The target is a YbaY family lipoprotein from Bradyrhizobium.

Target sequence: MEITGTLRVTDRGEVGALRGIVRLEDVTLADARSRVIATGPIVLQQGEDEGRFSISIPDDIERRAQYILSARLEGEHLQTGRACVFGTVVAYPWQPHDPPQDHLIVARRWTRQSN

Starting nanobody, numbered sequentially along its chain: QVQLVESGGGLVQAGGSLRLSCAASGYTSSIKFMGWYRQAPGKERELVAGIFLGDDLLYYADSVKGRFTISRDNAKNTVYLQMNSLKPEDTAVYYCAASRRFSPLHAYWGQGTQVTVSS

In silico complex, binder last:
Amino acid sequence: MEITGTLRVTDRGEVGALRGIVRLEDVTLADARSRVIATGPIVLQQGEDEGRFSISIPDDIERRAQYILSARLEGEHLQTGRACVFGTVVAYPWQPHDPPQDHLIVARRWTRQSN
Amino acid sequence: QVQLVESGGGLVQAGGSLRLSCAASGYTSSIKFMGWYRQAPGKERELVAGIFLGDDLLYYADSVKGRFTISRDNAKNTVYLQMNSLKPEDTAVYYCAASRRFSPLHAYWGQGTQVTVSS
């Protein structure tokens, strides 16, 4: 079983290629440690604001659990070479019994704290 | 578990400033994210500012960039939201949230503190 979709970044600016992962996480228990169920790679070439992802899901996945998709990508600013991080900032729910669909998830730019 | 206590809300005139505090207690060693959400009447709760504690990465919603600053103290048990140049549109209940995940779903939540900005 696969989850497929498009990851879109906003506020890319002058950042080179982005590389990272899309995660499926079990979030059923409010106080539980995060459990990553599956991941898929994601690459956005320089100048691309969208990329395709696919995550392979275990056939024995718990069907009554609550899941979300999340993403984190890294790249470098073209002029400064500084590391740039993009990640999802809202939950993207997924359920094993949902009809097949192509997902859209959006990652936003995070910044490093100055010390 | 984890308990969050907000303080610092109140009534302020437009253009004014407030500083919110969120003290975390309990089993906090595995918290990976802390942030401030707000909810105005009739609107969805939105992430205003957040910090990933492991890498000190910060997030700000576009509506507050340049006006709000999230920070934490050296003990890493308290986060702050400095809110400057407040607008009536910032009126909402502000909630501190903490999560052991990279997502706010199933986060620990404070009780909320009201911020009211009068024109």

All structures and effects on binding described here are predicted by computation, and none has been measured.

## Variant 1: I51M/L57Q/S103I

Predicted affinity decreases with I51M/L57Q/S103I, so the starting nanobody remains the current lead. Its L57, in CDR2, lies against target V85, W110 and R112, while I51 and the CDR3 residue S103 only graze the target. Polar glutamine may suit the largely nonpolar site at 57 poorly, but the variant cannot be placed reliably and no change is isolated.

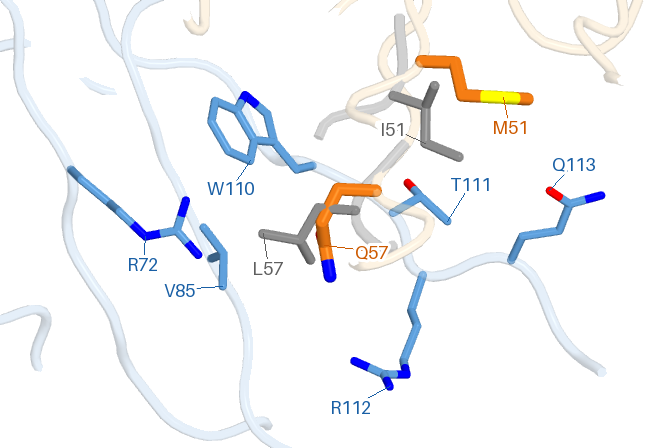
Binder L57Q/I51M near target V85, W110, R112 and Q113, with old side chains gray, new ones orange and target residues blue. Dashes in these pictures mark polar contacts in a single prediction; some don't hold up in repeat predictions, and the text doesn't count them.

## Variant 2: L57Y/Y59R

L57Y/Y59R underperforms the current lead in silico. Both original CDR2 residues contact target W110, and Y59 also rests on target V89 and R108. No dependable binding mode emerges. Tyrosine may be too bulky at 57, or arginine at 59 may be repelled by target R108.

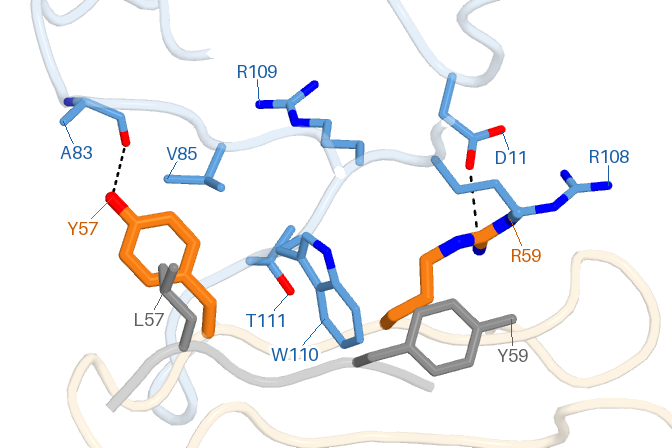
Binder L57Y/Y59R with target V85, R108 and W110.

## Variant 3: D56S/L57E/R100Y

D56S/L57E/R100Y is expected to reduce affinity. In the current lead, D56 hydrogen-bonds to target Q113 through backbone atoms, which serine also has, and R100 in CDR3 only brushes target D31. A charge at 57, against target V85 and W110, is therefore a plausible liability, although the new geometry is uncertain.

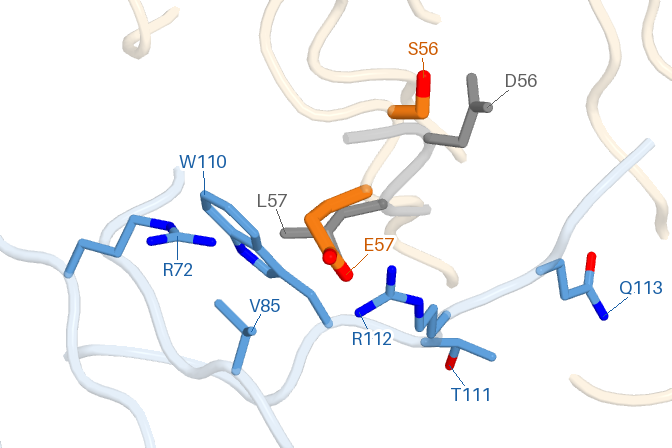
Binder L57E/D56S with target V85, W110 and Q113.

## Variant 4: F52W/L57S

With F52W/L57S, predicted affinity decreases. Binder F52 and L57 both press on target W110 from CDR2, and the variant enlarges one while making the other small and polar. Either could spoil the fit, but the complex is too uncertain to distinguish them.

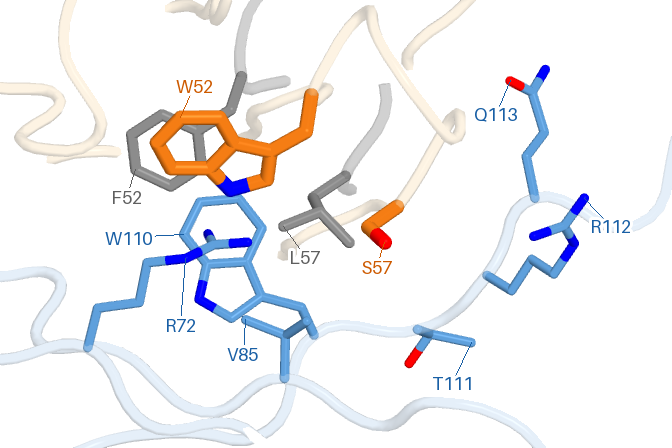
Binder L57S/F52W with target V85, W110 and R112.

## Variant 5: R101F/P104R

The CDR3 pair R101F/P104R underperforms in silico. Binder R101 hydrogen-bonds to the backbone of target L29 and A32 and contacts S34, whereas binder P104 skims target V89. Phenylalanine cannot supply those side-chain bonds, and arginine at 104 would put a charge near valine. Without a reliable bound model, both explanations are tentative.

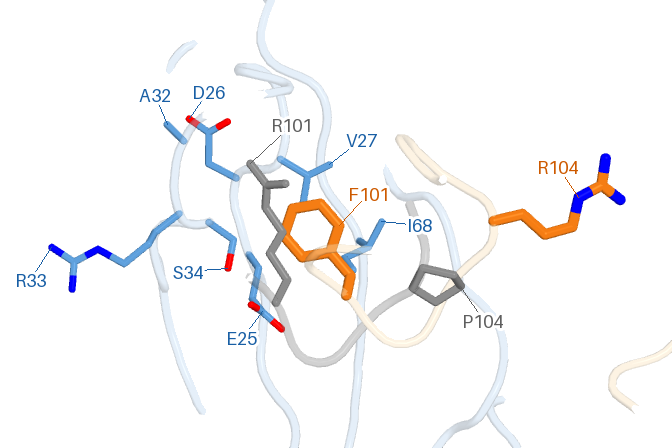
Binder R101F/P104R with target V27, A32, S34 and I68.

## Variant 6: Y59M/Y108K

Y59M/Y108K is expected to reduce affinity. It removes the Y59 ring from target V89, R108 and W110, and the CDR3 Y108 ring from target D31. Flexible side chains may cover these surfaces less well. Lysine could in principle pair with target D31, but the variant's position is unresolved.

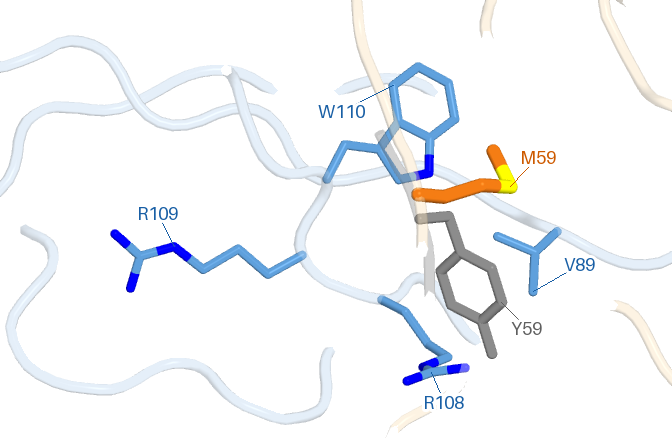
Binder Y59M with target V89, R108 and W110.

## Variant 7: I51P

I51P alone decreases predicted affinity. Binder I51 hardly reaches target Q113, so direct contact explains little, and the variant has no well-defined bound arrangement. Proline restricts the backbone and lacks an amide hydrogen, so it may distort the start of CDR2.

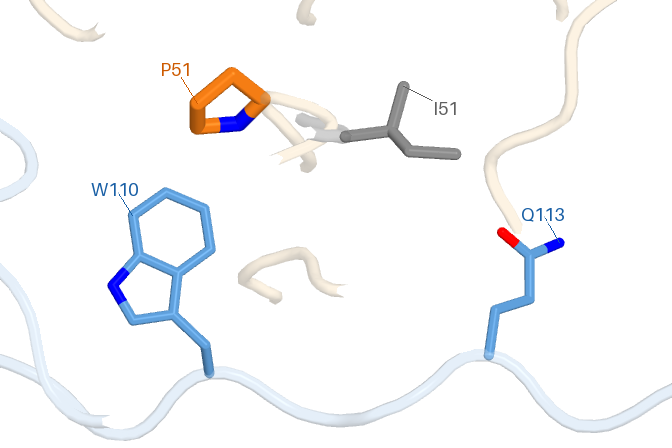
Binder I51P with target W110 and Q113.

## Variant 8: G50R/L57P/Y59D

G50R/L57P/Y59D underperforms in silico, leaving the starting sequence as the current lead. Binder G50 has no persistent target contact, while L57 and Y59 cover target V85, V89 and W110. The variant cannot be positioned with confidence. Crowding at 50, backbone strain at 57 and lost aromatic packing at 59 are all possible causes.

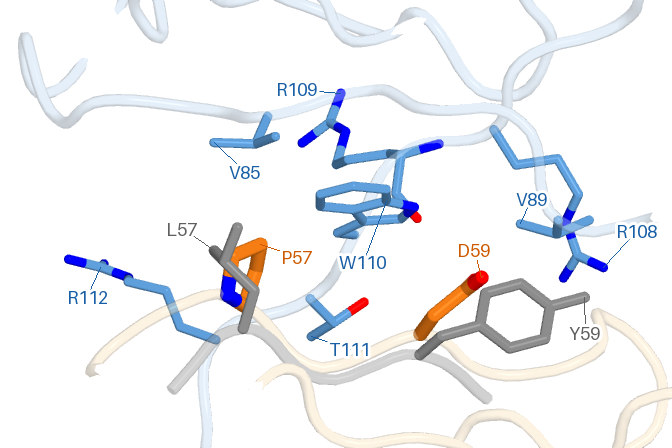
Binder L57P/Y59D with target V85, V89 and W110.

## Variant 9: S103D

Predicted affinity is essentially unchanged by S103D, which is not retained. The serine lightly touches target I68 and A91, whereas aspartate lies against target V27. Binder R100 gains contact with target A30 and A32, and binder F102 with target V89. These gains may be offset as binder R101 and Y108 lose their packing on target S34 and D31, respectively.

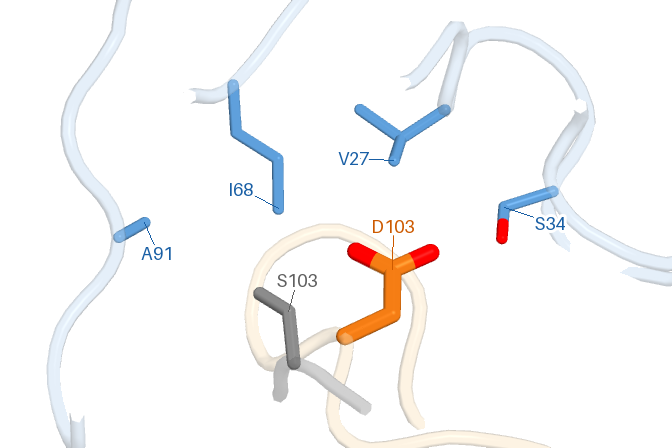
Binder S103D with target V27, I68 and A91.

## Variant 10: D55E/L58I

Predicted affinity increases with D55E/L58I, which becomes the current lead. In CDR2, D55 forms a salt bridge with target R72, and the longer glutamate reaches target R112 as well. Binder I58 keeps leucine's backbone hydrogen bond with target T111 and its packing on target Q113. The extended charge pairing is a likely contributor, although the changes are not tested separately.

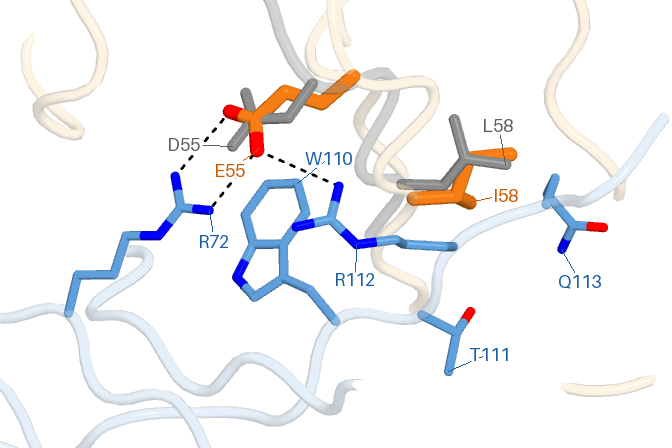
Binder L58I/D55E with target R72, T111, R112 and Q113.

## Variant 11: F52L/L105V/H106N

F52L/L105V/H106N outperforms the current lead in silico by a wide margin and replaces it. Leucine at 52 preserves contact with target W110. In CDR3, V105 touches target V27 as well as I68, which L105 already reached. Position 106 has no stable contact immediately before or after the change. Smaller side chains may fit more comfortably, but these modest differences do not account for so large a gain.

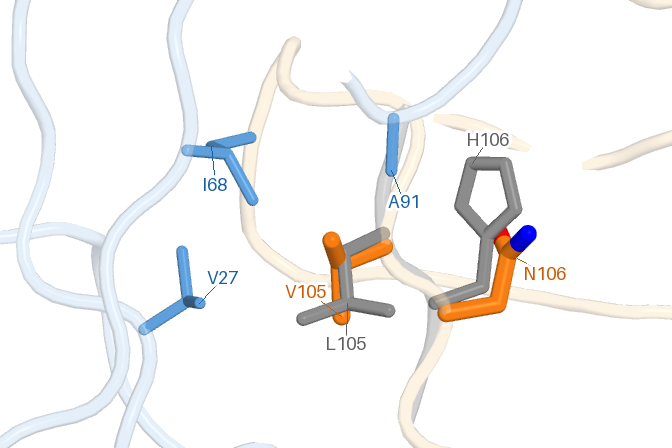
Binder L105V/H106N with target V27, I68 and A91.

## Variant 12: F33H

F33H is expected to reduce affinity and is not kept. The CDR1 phenylalanine sits against target W110, whereas histidine makes no lasting contact, and binder Y59 also loses its packing on target R108. This single change suggests that a nonpolar ring suits the site better than a smaller, polar one.

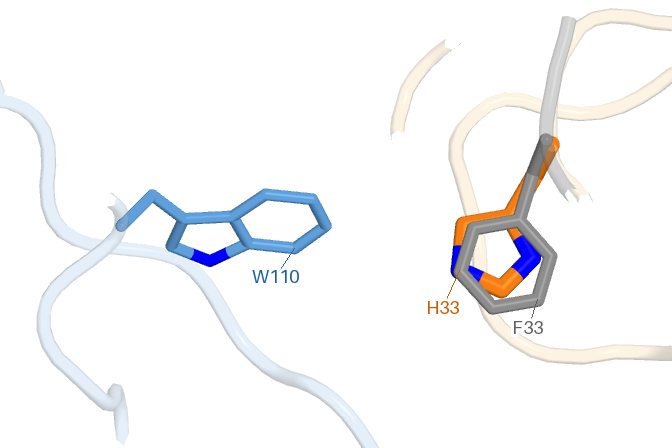
Binder F33H with target W110.

## Variant 13: R101M

Predicted affinity decreases sharply with R101M. Methionine retains arginine's packing on target V27 and S34 but loses the hydrogen bonds to the backbone of target L29 and A32. Binder A107 and Y108 also disengage from target A30 and D31, although N106 now meets A30. A hydrogen-bonding side chain at 101 appears to help hold CDR3 on this target loop.

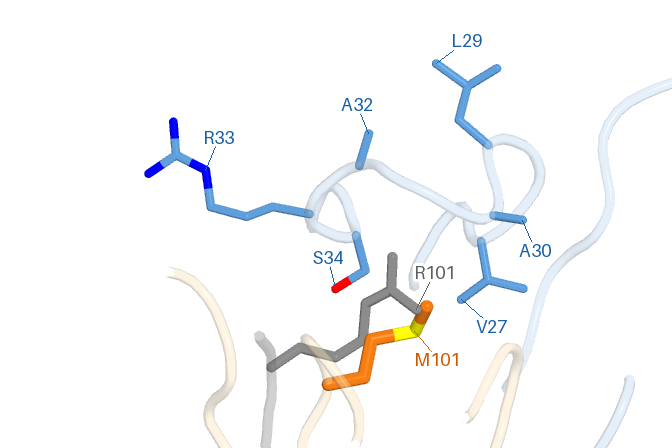
Binder R101M with target V27, L29, A32 and S34.

## Variant 14: F102E

F102E is expected to enhance affinity and is carried into the current lead. The CDR3 phenylalanine rests on target G87, whereas glutamate forms a salt bridge with target R72, which also pairs with binder E55. Complementing this positive charge is apparently worth more than laying a ring against glycine.

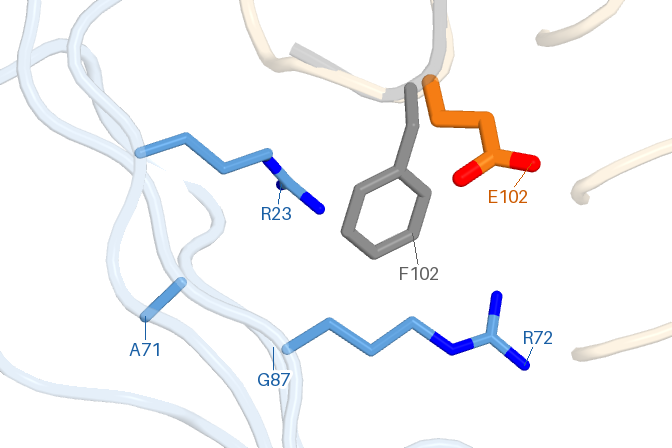
Binder F102E with target R72 and G87.

## Variant 15: I31L/R101S

I31L/R101S matches the current lead in silico and is not adopted. Neither residue at CDR1 position 31 engages the target steadily. Binder R101 contacts target V27, R33 and S34 and bonds to the L29 and A30 backbone, while serine bonds to the backbone and side chain of target S34. Binder E102 switches from target R72 to R33, and framework L47 leaves target V89. Replacement hydrogen bonds may explain why serine is tolerated where methionine is not, though the surrounding sequence also differs.

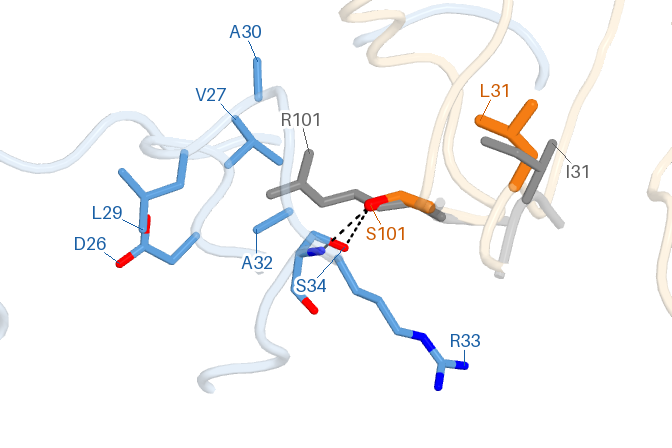
Binder R101S/I31L with target L29, A30, R33 and S34.

## Variant 16: E55F/Y59F/R100L

Predicted affinity decreases for E55F/Y59F/R100L. Phenylalanine at 55 gives up the salt bridge with target R72 and the backbone hydrogen bond to target R112, only grazing both. Binder F59 and L100 keep their predecessors' contacts, although Y108 loses target D31. The pattern points toward position 55 without isolating it.

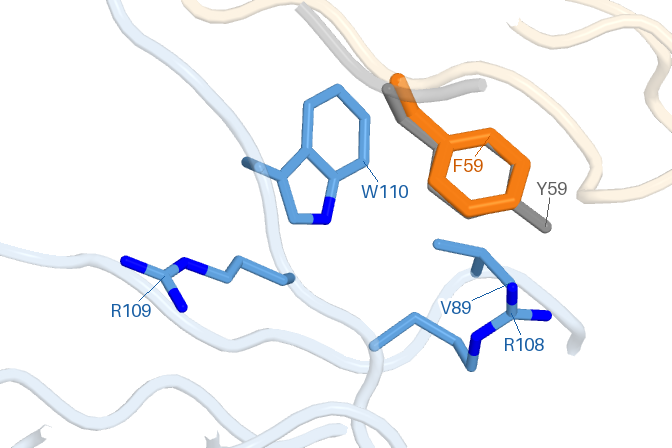
Binder Y59F with target V89, R108 and W110.

## Variant 17: L57S/P104L/Y108H

L57S/P104L/Y108H underperforms severely in silico. Serine at 57 still touches target W110 but no longer V85 or R112. Binder P104 lies on target V89 and V90, whereas leucine scarcely reaches V89, and histidine at 108 keeps only slight contact with target D31. Hydrogen bonds from binder E55, R101 and S103 are also lost, suggesting that CDR2 and CDR3 both loosen.

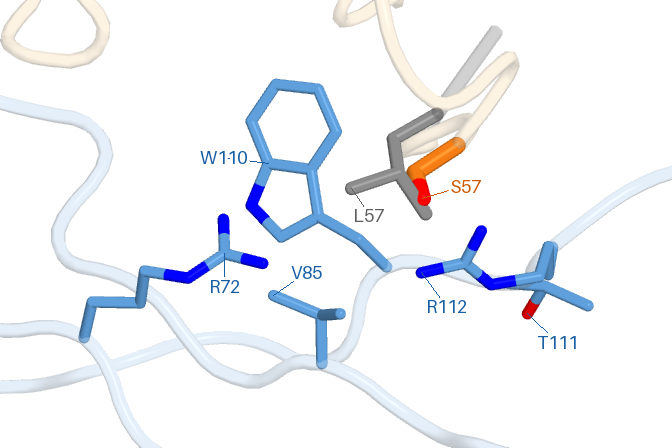
Binder L57S with target V85, W110 and R112.

## Variant 18: E55Q/I58Q/A107M

E55Q/I58Q/A107M is expected to reduce affinity. Neutral Q55 makes a hydrogen bond with target R72 in place of the salt bridge, while Q58 preserves the contacts with target T111 and Q113. Methionine at 107 loses alanine's packing on target A30 and D31, and nearby CDR3 contacts rearrange. Lost charge at 55 or added bulk at 107 could be responsible.

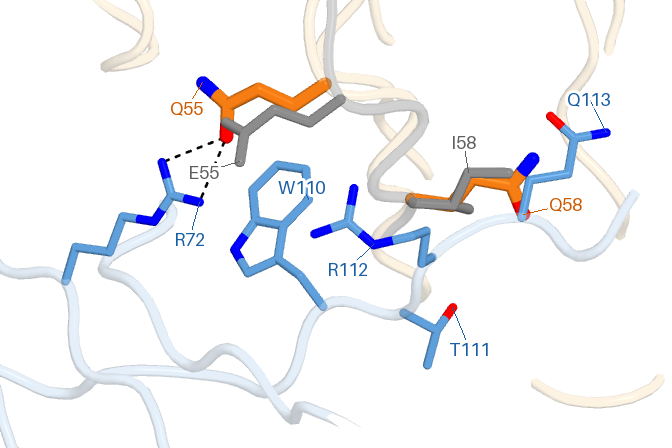
Binder I58Q/E55Q with target R72, T111 and Q113.

## Variant 19: R101S/S103T

R101S/S103T leaves predicted affinity about the same, and the current lead stands. Binder S101 again bonds to target S34 instead of the L29 and A30 backbone. Threonine at 103 exchanges serine's hydrogen bond with target E25 for packing on target I68 and S70. Binder E102 loses its salt bridge with target R72, while N106 gains target V27 and A30, so gains and losses may roughly cancel.

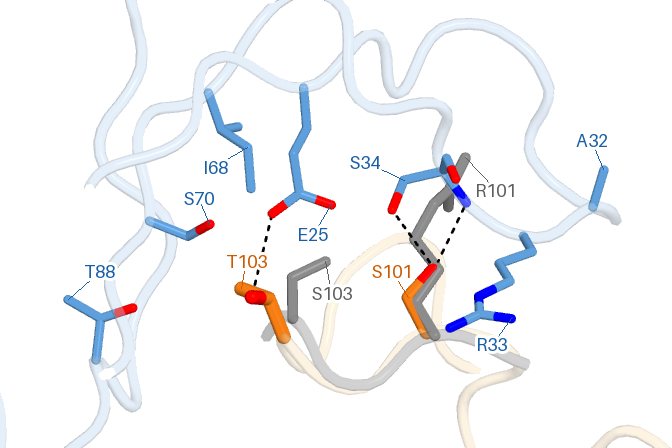
Binder R101S/S103T with target E25, S34, I68 and S70.

## Final design

The best design overall is variant 14, which carries F52L/D55E/L58I/F102E/L105V/H106N and far outperforms the starting nanobody in silico.

Final sequence: QVQLVESGGGLVQAGGSLRLSCAASGYTSSIKFMGWYRQAPGKERELVAGILLGEDLIYYADSVKGRFTISRDNAKNTVYLQMNSLKPEDTAVYYCAASRRESPVNAYWGQGTQVTVSS

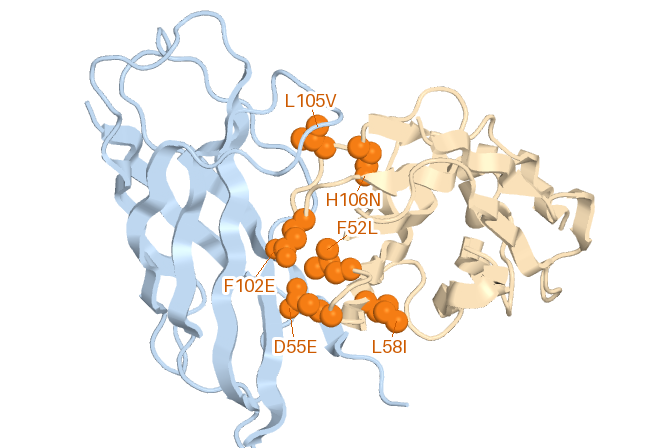
The whole final complex, with the target pale blue, the binder pale orange and side chains that differ from the start as orange spheres.

## What the predictions favor

The predictions favor nonpolar coverage of target V85, V89 and W110 by binder F33, L47, L52, L57 and Y59, beside backbone pairing of binder 56 and 58 with target Q113 and T111. Histidine at 33 and proline at 51 are each disfavored. Every variant replacing L57 or Y59 also underperforms, although always with other changes present.

Target R72 is best matched by glutamates at binder 55 and 102. Variants that neutralize 55 fare worse, whereas the salt bridge from 102 can apparently be traded for other contacts.

Along the target loop from V27 to S34, binder 101 appears to need a hydrogen-bonding side chain: arginine, or serine in the combinations tested, rather than methionine or phenylalanine. Compact P104, V105 and A107 complete the modelled interface against target V89, I68 and A30, respectively. Larger residues at these positions seem less suitable, though that evidence comes only from combined changes.